# Mutating a minibinder against a putative pre-16S rRNA nuclease

The target is a putative pre-16S rRNA nuclease from the Parcubacteria group.

Target sequence: MKEYLGVDWGEKRIGLAVGNDEIKIATPFKTVANLEELLAVIEAEAIESLVIGDPRKMSGAAANNPLWLDFMARLQKKSACSVILLDERLSSLAADALPGTKKTKASRDEIAATLILQSYFDQVI

Starting binder: DSIKRIIKYMSAIDRITRFEARYVKELAEKGVDPEGVIEFIEFLNEQIEKIEDKIEELIEKLKQ

Modelled complex:
Amino acid sequence: MKEYLGVDWGEKRIGLAVGNDEIKIATPFKTVANLEELLAVIEAEAIESLVIGDPRKMSGAAANNPLWLDFMARLQKKSACSVILLDERLSSLAADALPGTKKTKASRDEIAATLILQSYFDQVI
Amino acid sequence: DSIKRIIKYMSAIDRITRFEARYVKELAEKGVDPEGVIEFIEFLNEQIEKIEDKIEELIEKLKQ
């Protein structure tokens, strides 16, 4: 049974969801402020794989967002977890945008992470 | 072992329930459009049902 973390990266906050490959169910977990807090969650929850929404494809932004590139470089240097980038625009759950959740700041990041991870589980049979 | 996995999945249900309560509180405070909220709550409740089914499966294994 492999433990997974769904990750919705942002400049100010990082939304997290948890799940495993036995039941393939993503659940909202918490929001953290930075990479160091994310690394602590990876350790505490014995996470083996990260499923991260690719912001270059979610927003249509240029592939070279420097804050995103720095985050990814530091994450890969400091963590042994497998990293899976998910194209959110190809996911039906992610594509259906959460209209009411954009105003629910405290929960929005965790919902996005849940949908990211659940989209990955729904693709893997 | 099955007991540890049952406890883990019961904790997952508790985590979902606490998230739902927090989310509903935010809605009441912010006046958020309920339609998108209802859809995600229904999604979470479906996840709870699947987790409950897994718990029942593990309990049945303990009887064997």

All structures and outcomes here are model predictions, and none has been checked by experiment.

## Phe19 to Tyr

Problem: Phe19, in the binder's first helix, packs against target Pro28, Ser107, Glu110 and Ile111. How does Tyr compare with the parent, meaning the best design so far?

Solution: The candidate is predicted to bind worse and is dropped. Tyr hydrogen-bonds to the backbone of target Ser107 but loses Ile111, suggesting that the bond does not repay the lost nonpolar packing.

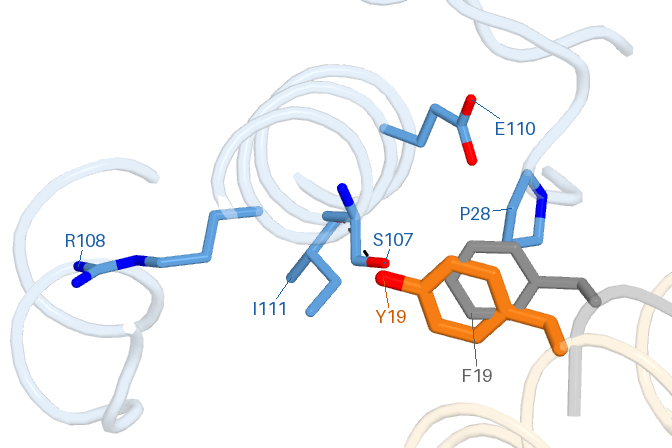
Binder Phe19 to Tyr near target Pro28, Ser107, Glu110 and Ile111, with the old side chain gray, the new one orange and target residues blue. Here and below, any dashes link polar atoms that lie close in one sampled model; the discussion ignores those that don't recur across predictions.

## Arg5 to Glu, Phe40 to Tyr

Problem: Binder Arg5 forms a salt bridge with target Glu22, while Phe40, in the second helix, rests on target Ile111, Thr114 and Leu115. What do Glu5 and Tyr40 do?

Solution: Predicted binding is about the same, so the parent stays. Glu5 puts like charges together, while Tyr40 reaches target Leu93, Leu98 and Pro99 and hydrogen-bonds to the Ala94 backbone. A loss and a gain may cancel.

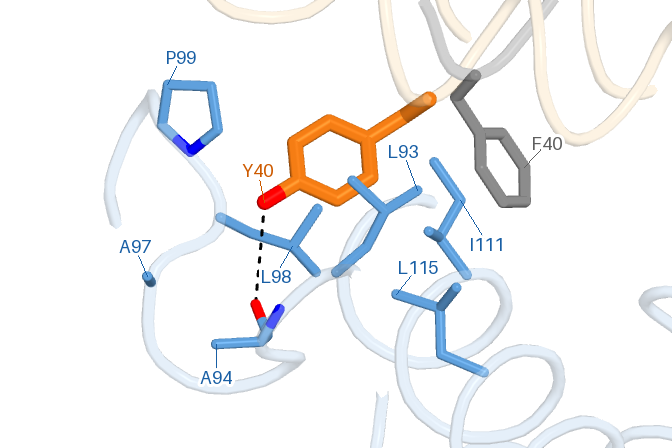
Binder Phe40 to Tyr near target Leu93, Ala94, Leu98 and Pro99.

## Arg5 to Phe, Phe40 to Ala

Problem: What if the same two binder residues, one charge-paired and one packed against a target helix, become Phe5 and Ala40?

Solution: This pair is predicted to bind worse and is discarded. Phe5 trades the salt bridge for packing on target Met1, and little Ala40 only grazes target Leu98 and Ile111. Either loss could be responsible.

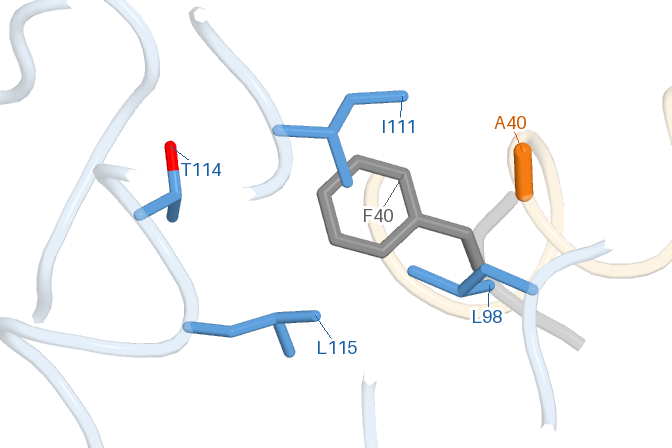
Binder Phe40 to Ala near target Leu98, Ile111, Thr114 and Leu115.

## Arg5 to Lys, Lys54 to His

Problem: Binder Arg5 pairs with target Glu22, and Lys54, in the second helix, lies against target Glu22 and Ile23. How do Lys5 and His54 fare?

Solution: Predicted binding hardly moves, and the parent remains. Lys5 preserves the salt bridge, while His54 keeps both neighbors and hydrogen-bonds to target Glu22, so the chemistry is largely conserved.

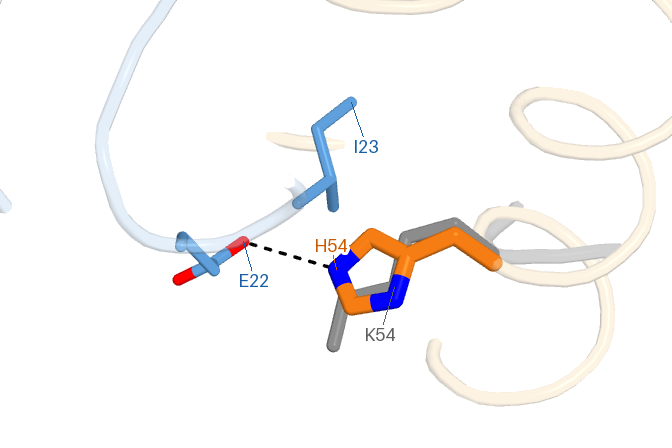
Binder Lys54 to His near target Glu22 and Ile23.

## Lys54 to Leu

Problem: What happens when nonpolar Leu replaces binder Lys54 beside target Glu22 and Ile23?

Solution: The candidate is predicted to bind worse and is not kept. Leu touches only target Ile23, so losing contact with Glu22 is the likely cost.

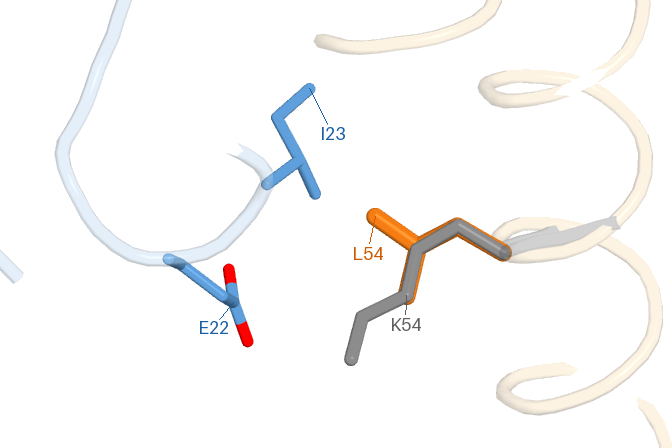
Binder Lys54 to Leu near target Glu22 and Ile23.

## Tyr9 to Pro, Asp33 to Glu

Problem: Binder Tyr9 hydrogen-bonds to target Asn20 and Glu22 and packs on Ile23. Asp33, in the binder's loop, has no stable contact. What follows from Pro9 and Glu33?

Solution: The pair is predicted to bind worse, so the parent stands. Pro9 keeps target Ile23 but loses the hydrogen bonds, and may also strain the first helix. Glu33 makes no lasting contact either.

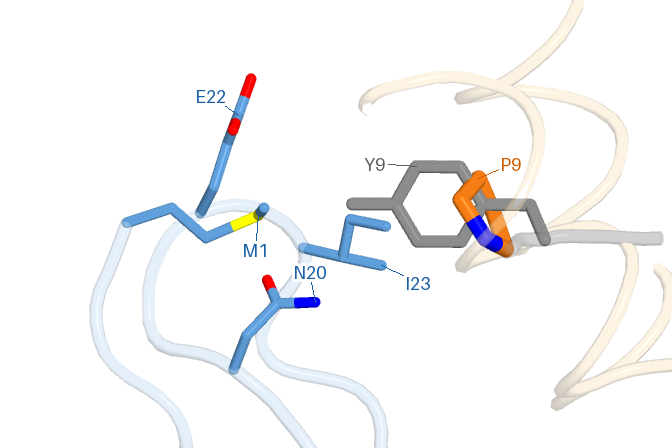
Binder Tyr9 to Pro near target Asn20, Glu22 and Ile23.

## Tyr23 to Glu, Gln47 to Val

Problem: Binder Tyr23 packs on target Thr104, Ser107 and Ile111. Binder Gln47 touches target Ile25 and hydrogen-bonds to Gln118. How do Glu23 and Val47 compare?

Solution: They are predicted to bind worse and are set aside. The binder shifts, with Glu23 forming a salt bridge to target Arg108 and Val47 keeping only Ile25. The new charge pair apparently cannot offset the lost ring packing and hydrogen bond.

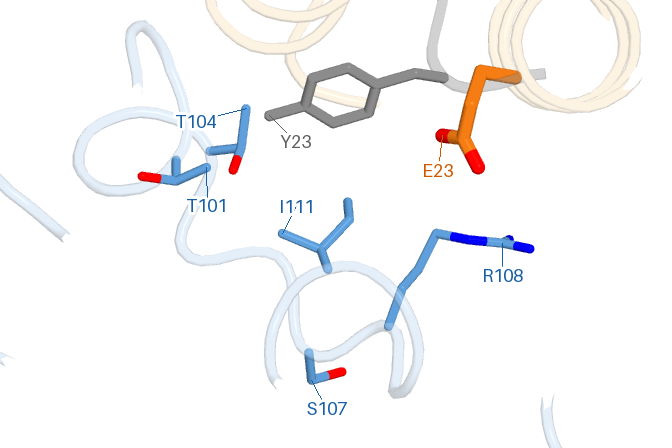
Binder Tyr23 to Glu near target Thr104, Ser107, Arg108 and Ile111.

## Tyr9 to Leu, Ile16 to Tyr

Problem: Binder Tyr9 hydrogen-bonds to target Asn20 and Glu22, and Ile16 sits on target strand residue Thr27. What do Leu9 and Tyr16 bring?

Solution: This candidate is predicted to bind worse and goes no further. Leu9, like Pro, retains only target Ile23. Tyr16 reaches the target's Ala26 backbone and Pro28, but binder Leu44 loses Pro28. Missing hydrogen bonds or crowding could explain the result.

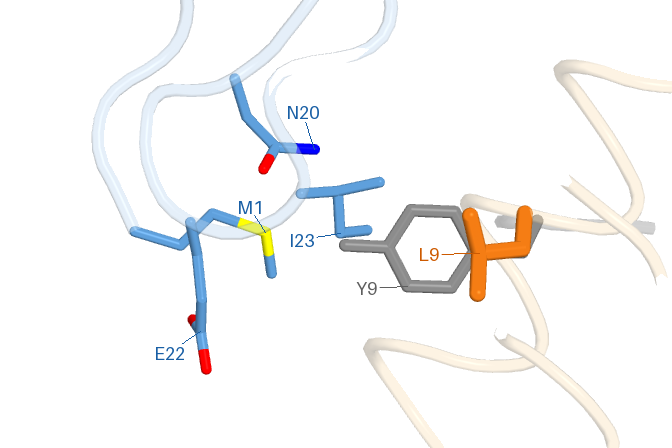
Binder Tyr9 to Leu near target Asn20, Glu22 and Ile23.

## Arg5 to Ala, Leu27 to Lys

Problem: Binder Arg5 pairs with target Glu22, while Leu27, late in the first helix, just brushes target Thr104. What is the effect of Ala5 and Lys27?

Solution: The candidate is predicted to bind worse, leaving the parent in place. Ala5 has no stable contact, and Lys27 packs on target Thr104. The lost salt bridge may matter, as may adding positive charge near the target's lysine-rich loop.

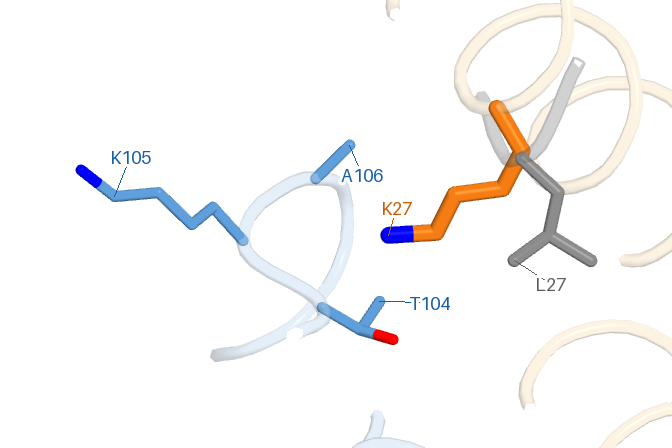
Binder Leu27 to Lys near target Thr104, Lys105 and Ala106.

## Glu26 to Leu

Problem: Binder Glu26 hydrogen-bonds to target Ser107. How does Leu do here?

Solution: Predicted binding is essentially unchanged, and the mutation is not kept. Leu packs on target Thr104 instead, perhaps an even exchange.

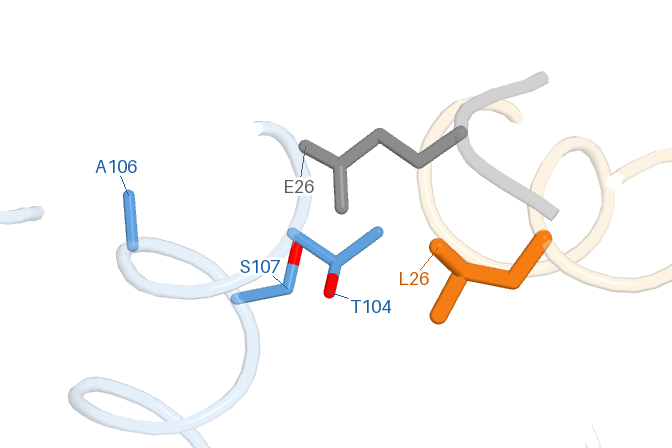
Binder Glu26 to Leu near target Thr104 and Ser107.

## Ala12 to Trp, Glu39 to Arg

Problem: Neither Ala12, in the binder's first helix, nor Glu39, in its second, touches the target consistently. What do Trp12 and Arg39 change?

Solution: The candidate is predicted to bind better and becomes the parent. Trp12 covers target Gly19, Ile23 and Thr27, Arg39 grazes target Ala97, and binder Lys54 gains a salt bridge to target Glu22. The large ring plausibly fills unused space over glycine, though neither mutation is tested alone.

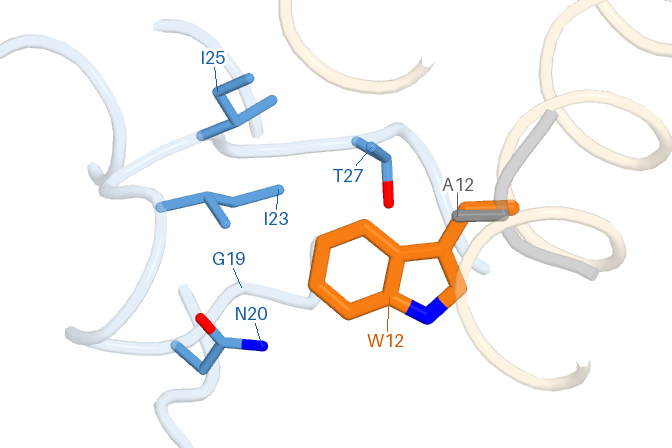
Binder Ala12 to Trp near target Gly19, Ile23 and Thr27.

## Phe40 to Ile

Problem: Binder Phe40 now packs on target Pro28, Ile111, Thr114 and Leu115. What does Ile do in its place?

Solution: Ile40 is predicted to bind better and is carried forward. It settles on target Leu98 and Ile111, while binder Phe43 picks up target Leu115. A medium, branched side chain may fit this nonpolar patch more comfortably than a ring while filling more space than Ala.

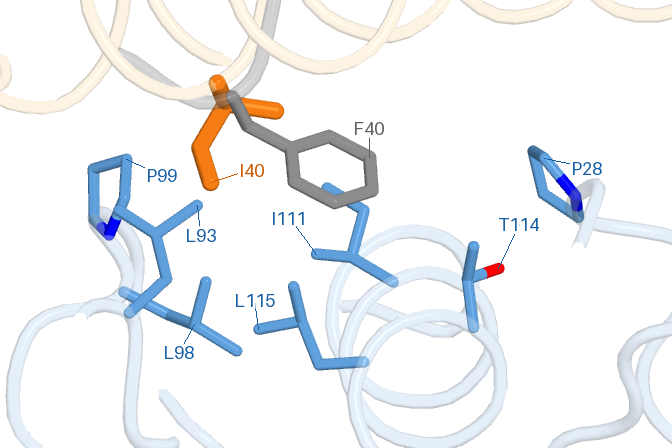
Binder Phe40 to Ile near target Leu98, Ile111, Thr114 and Leu115.

## Phe43 to Gln, Gln47 to Ser

Problem: Binder Phe43 lies across target Leu93, Thr114, Leu115 and Gln118. Binder Gln47 touches target Ile25 and hydrogen-bonds to Gln118 and the Ala26 backbone. How do Gln43 and Ser47 perform?

Solution: The pair is predicted to bind far worse and is dropped. Gln43 scarcely reaches target Leu115, and Ser47 only skims Ile25 and Ala26. These smaller polar residues probably leave the second helix with little grip.

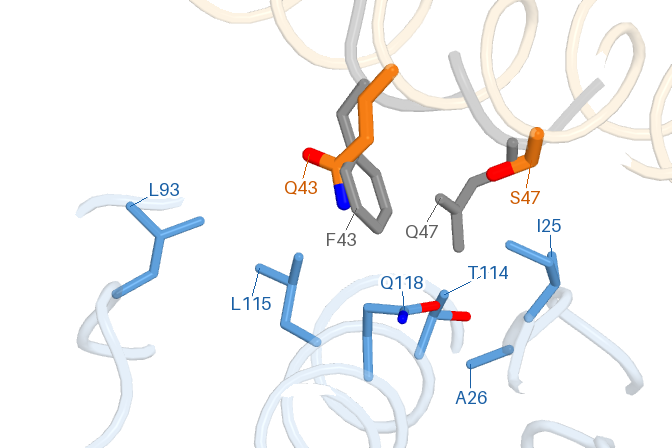
Binder Phe43 to Gln and Gln47 to Ser near target Ile25, Ala26, Leu115 and Gln118.

## Val37 to Trp, Gln47 to Glu

Problem: Binder Val37 rests on target Pro99, and Gln47 bridges target Ala26 and Gln118. What happens with Trp37 and Glu47?

Solution: This candidate is predicted to bind far worse and is discarded. No reliable binding arrangement emerges, so contacts cannot explain the result. Trp might be too bulky, or Glu might suffer because it cannot donate a hydrogen bond as Gln does.

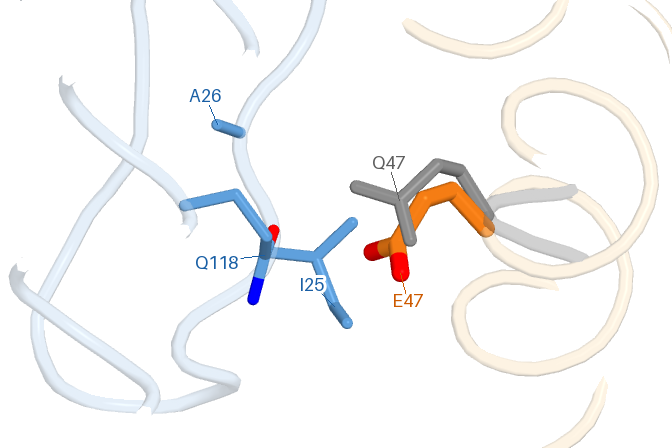
Binder Gln47 to Glu, overlaid on the parent's pose, near target Ile25, Ala26 and Gln118.

## Ile16 to Val

Problem: Binder Ile16 packs on target Thr27. Does shortening it to Val matter?

Solution: Predicted binding stays level, and Ile16 is retained. Val still reaches target Thr27, which seems sufficient even though binder Trp12 loses that contact.

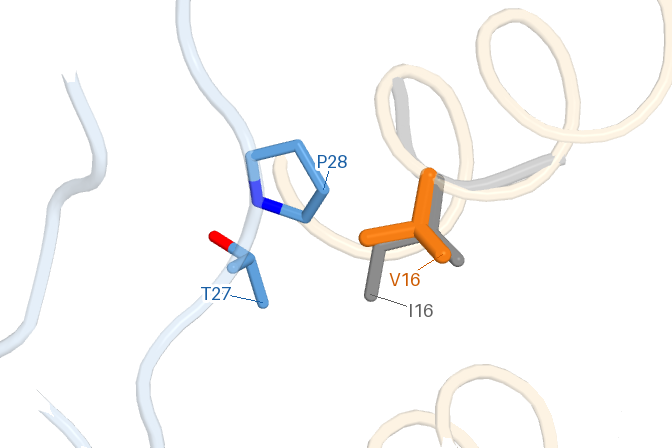
Binder Ile16 to Val near target Thr27 and Pro28.

## Tyr23 to Phe, Leu27 to Glu

Problem: In this parent, binder Tyr23 touches target Ile111 and binder Leu27 touches target Pro99. What results from Phe23 and Glu27?

Solution: Together they are predicted to bind better, making this the new parent. Phe23 packs on target Leu98 and Ser107. Glu27 forms a salt bridge with target Arg108, and binder Glu29 gains one with target Lys105. Keeping a ring while matching this basic region's charge probably helps, but the contributions cannot be separated.

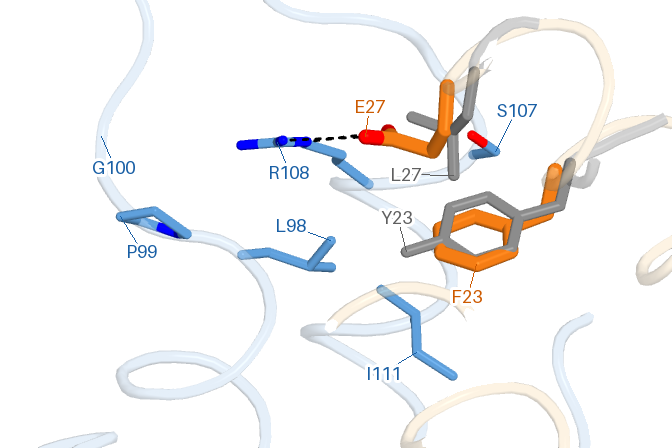
Binder Tyr23 to Phe and Leu27 to Glu near target Leu98, Ser107 and Arg108.

## Phe43 to Trp, Lys54 to Phe

Problem: Binder Phe43 contacts target Leu93, Ile111, Thr114, Leu115 and Gln118. Binder Lys54 packs on target Glu22 and Ile23 and pairs with Glu22's charge. How do Trp43 and Phe54 compare?

Solution: The prediction shows no real change, so the parent stays. Trp43 keeps target Thr114, Leu115 and Gln118, while binder Gln47 loses its contacts. Phe54 gives up the salt bridge but, unlike Leu, still touches target Glu22, which may be enough.

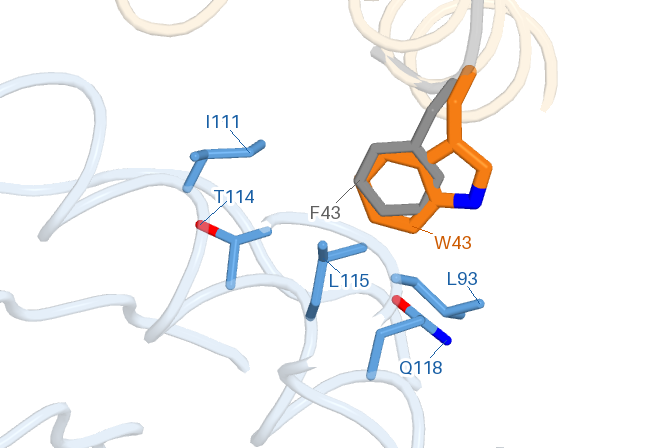
Binder Phe43 to Trp near target Leu93, Thr114, Leu115 and Gln118.

## Ile7 to Arg, Phe43 to Trp

Problem: Binder Ile7 has no stable target contact, while Phe43 spans target Leu93 and the helix bearing Leu115. What do Arg7 and Trp43 do together?

Solution: Predicted binding is much like that of the parent, which is retained. Arg7 does not engage the target. Trp43 keeps Phe's partners except target Ile111, and binder Gln47 again loses its contacts. Either the larger ring compensates or those contacts are dispensable.

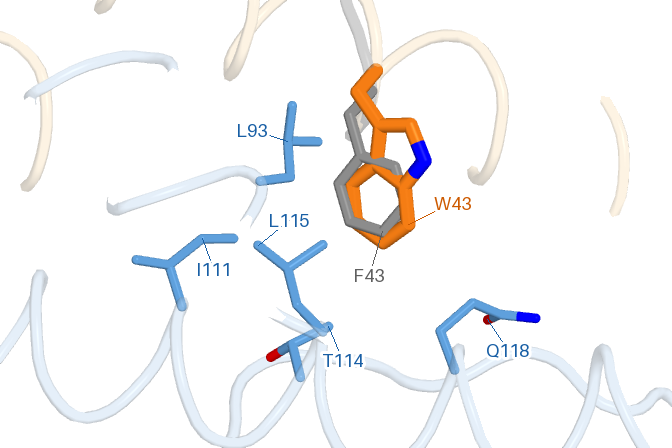
Binder Phe43 to Trp near target Leu93, Ile111, Leu115 and Gln118.

## The final design

The best design carries Ala12 to Trp, Tyr23 to Phe, Leu27 to Glu, Glu39 to Arg and Phe40 to Ile. It is predicted to bind far better than the starting binder, with a confidently modelled interface.

Final binder: DSIKRIIKYMSWIDRITRFEARFVKEEAEKGVDPEGVIRIIEFLNEQIEKIEDKIEELIEKLKQ

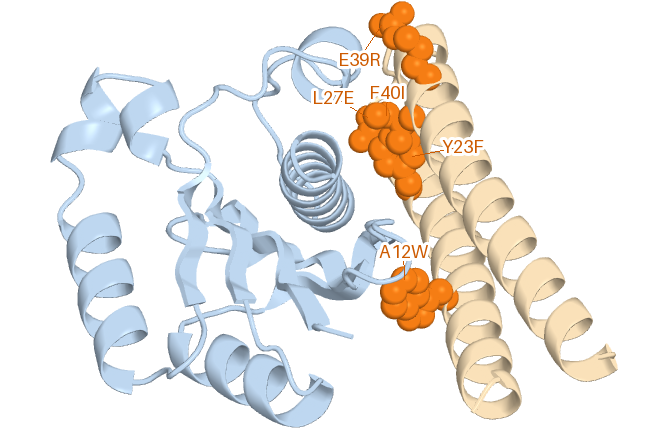
The final complex, with the target pale blue, the binder pale orange and side chains that differ from the start as orange spheres.

## What this target wants from a binder

The predictions favor nonpolar packing around target Leu93, Leu98, Ile111 and Leu115: Phe at binder position 19, Ile at 40, and Phe or Trp at 43, probably helped by Phe23. Over target Gly19, Ile23 and Thr27 they favor Trp12, adopted together with Arg39, and accept Ile or Val at 16.

Around this core, they favor binder Tyr9 hydrogen-bonding to target Asn20 and Glu22, a position 54 that reaches Glu22, and acidic residues at 27 and 29 facing target Arg108 and Lys105. Arg or Lys at binder position 5 and Gln at 47 are reasonable defaults, although their contacts can be lost without a net predicted penalty.

The clearest choices to avoid in the binder are Tyr19 and Leu54, each predicted to bind worse on its own. Paired mutations also argue against removing the ring at 9, 23 or 43, shrinking 40 to Ala, and replacing Gln47 with Val, Ser or Glu.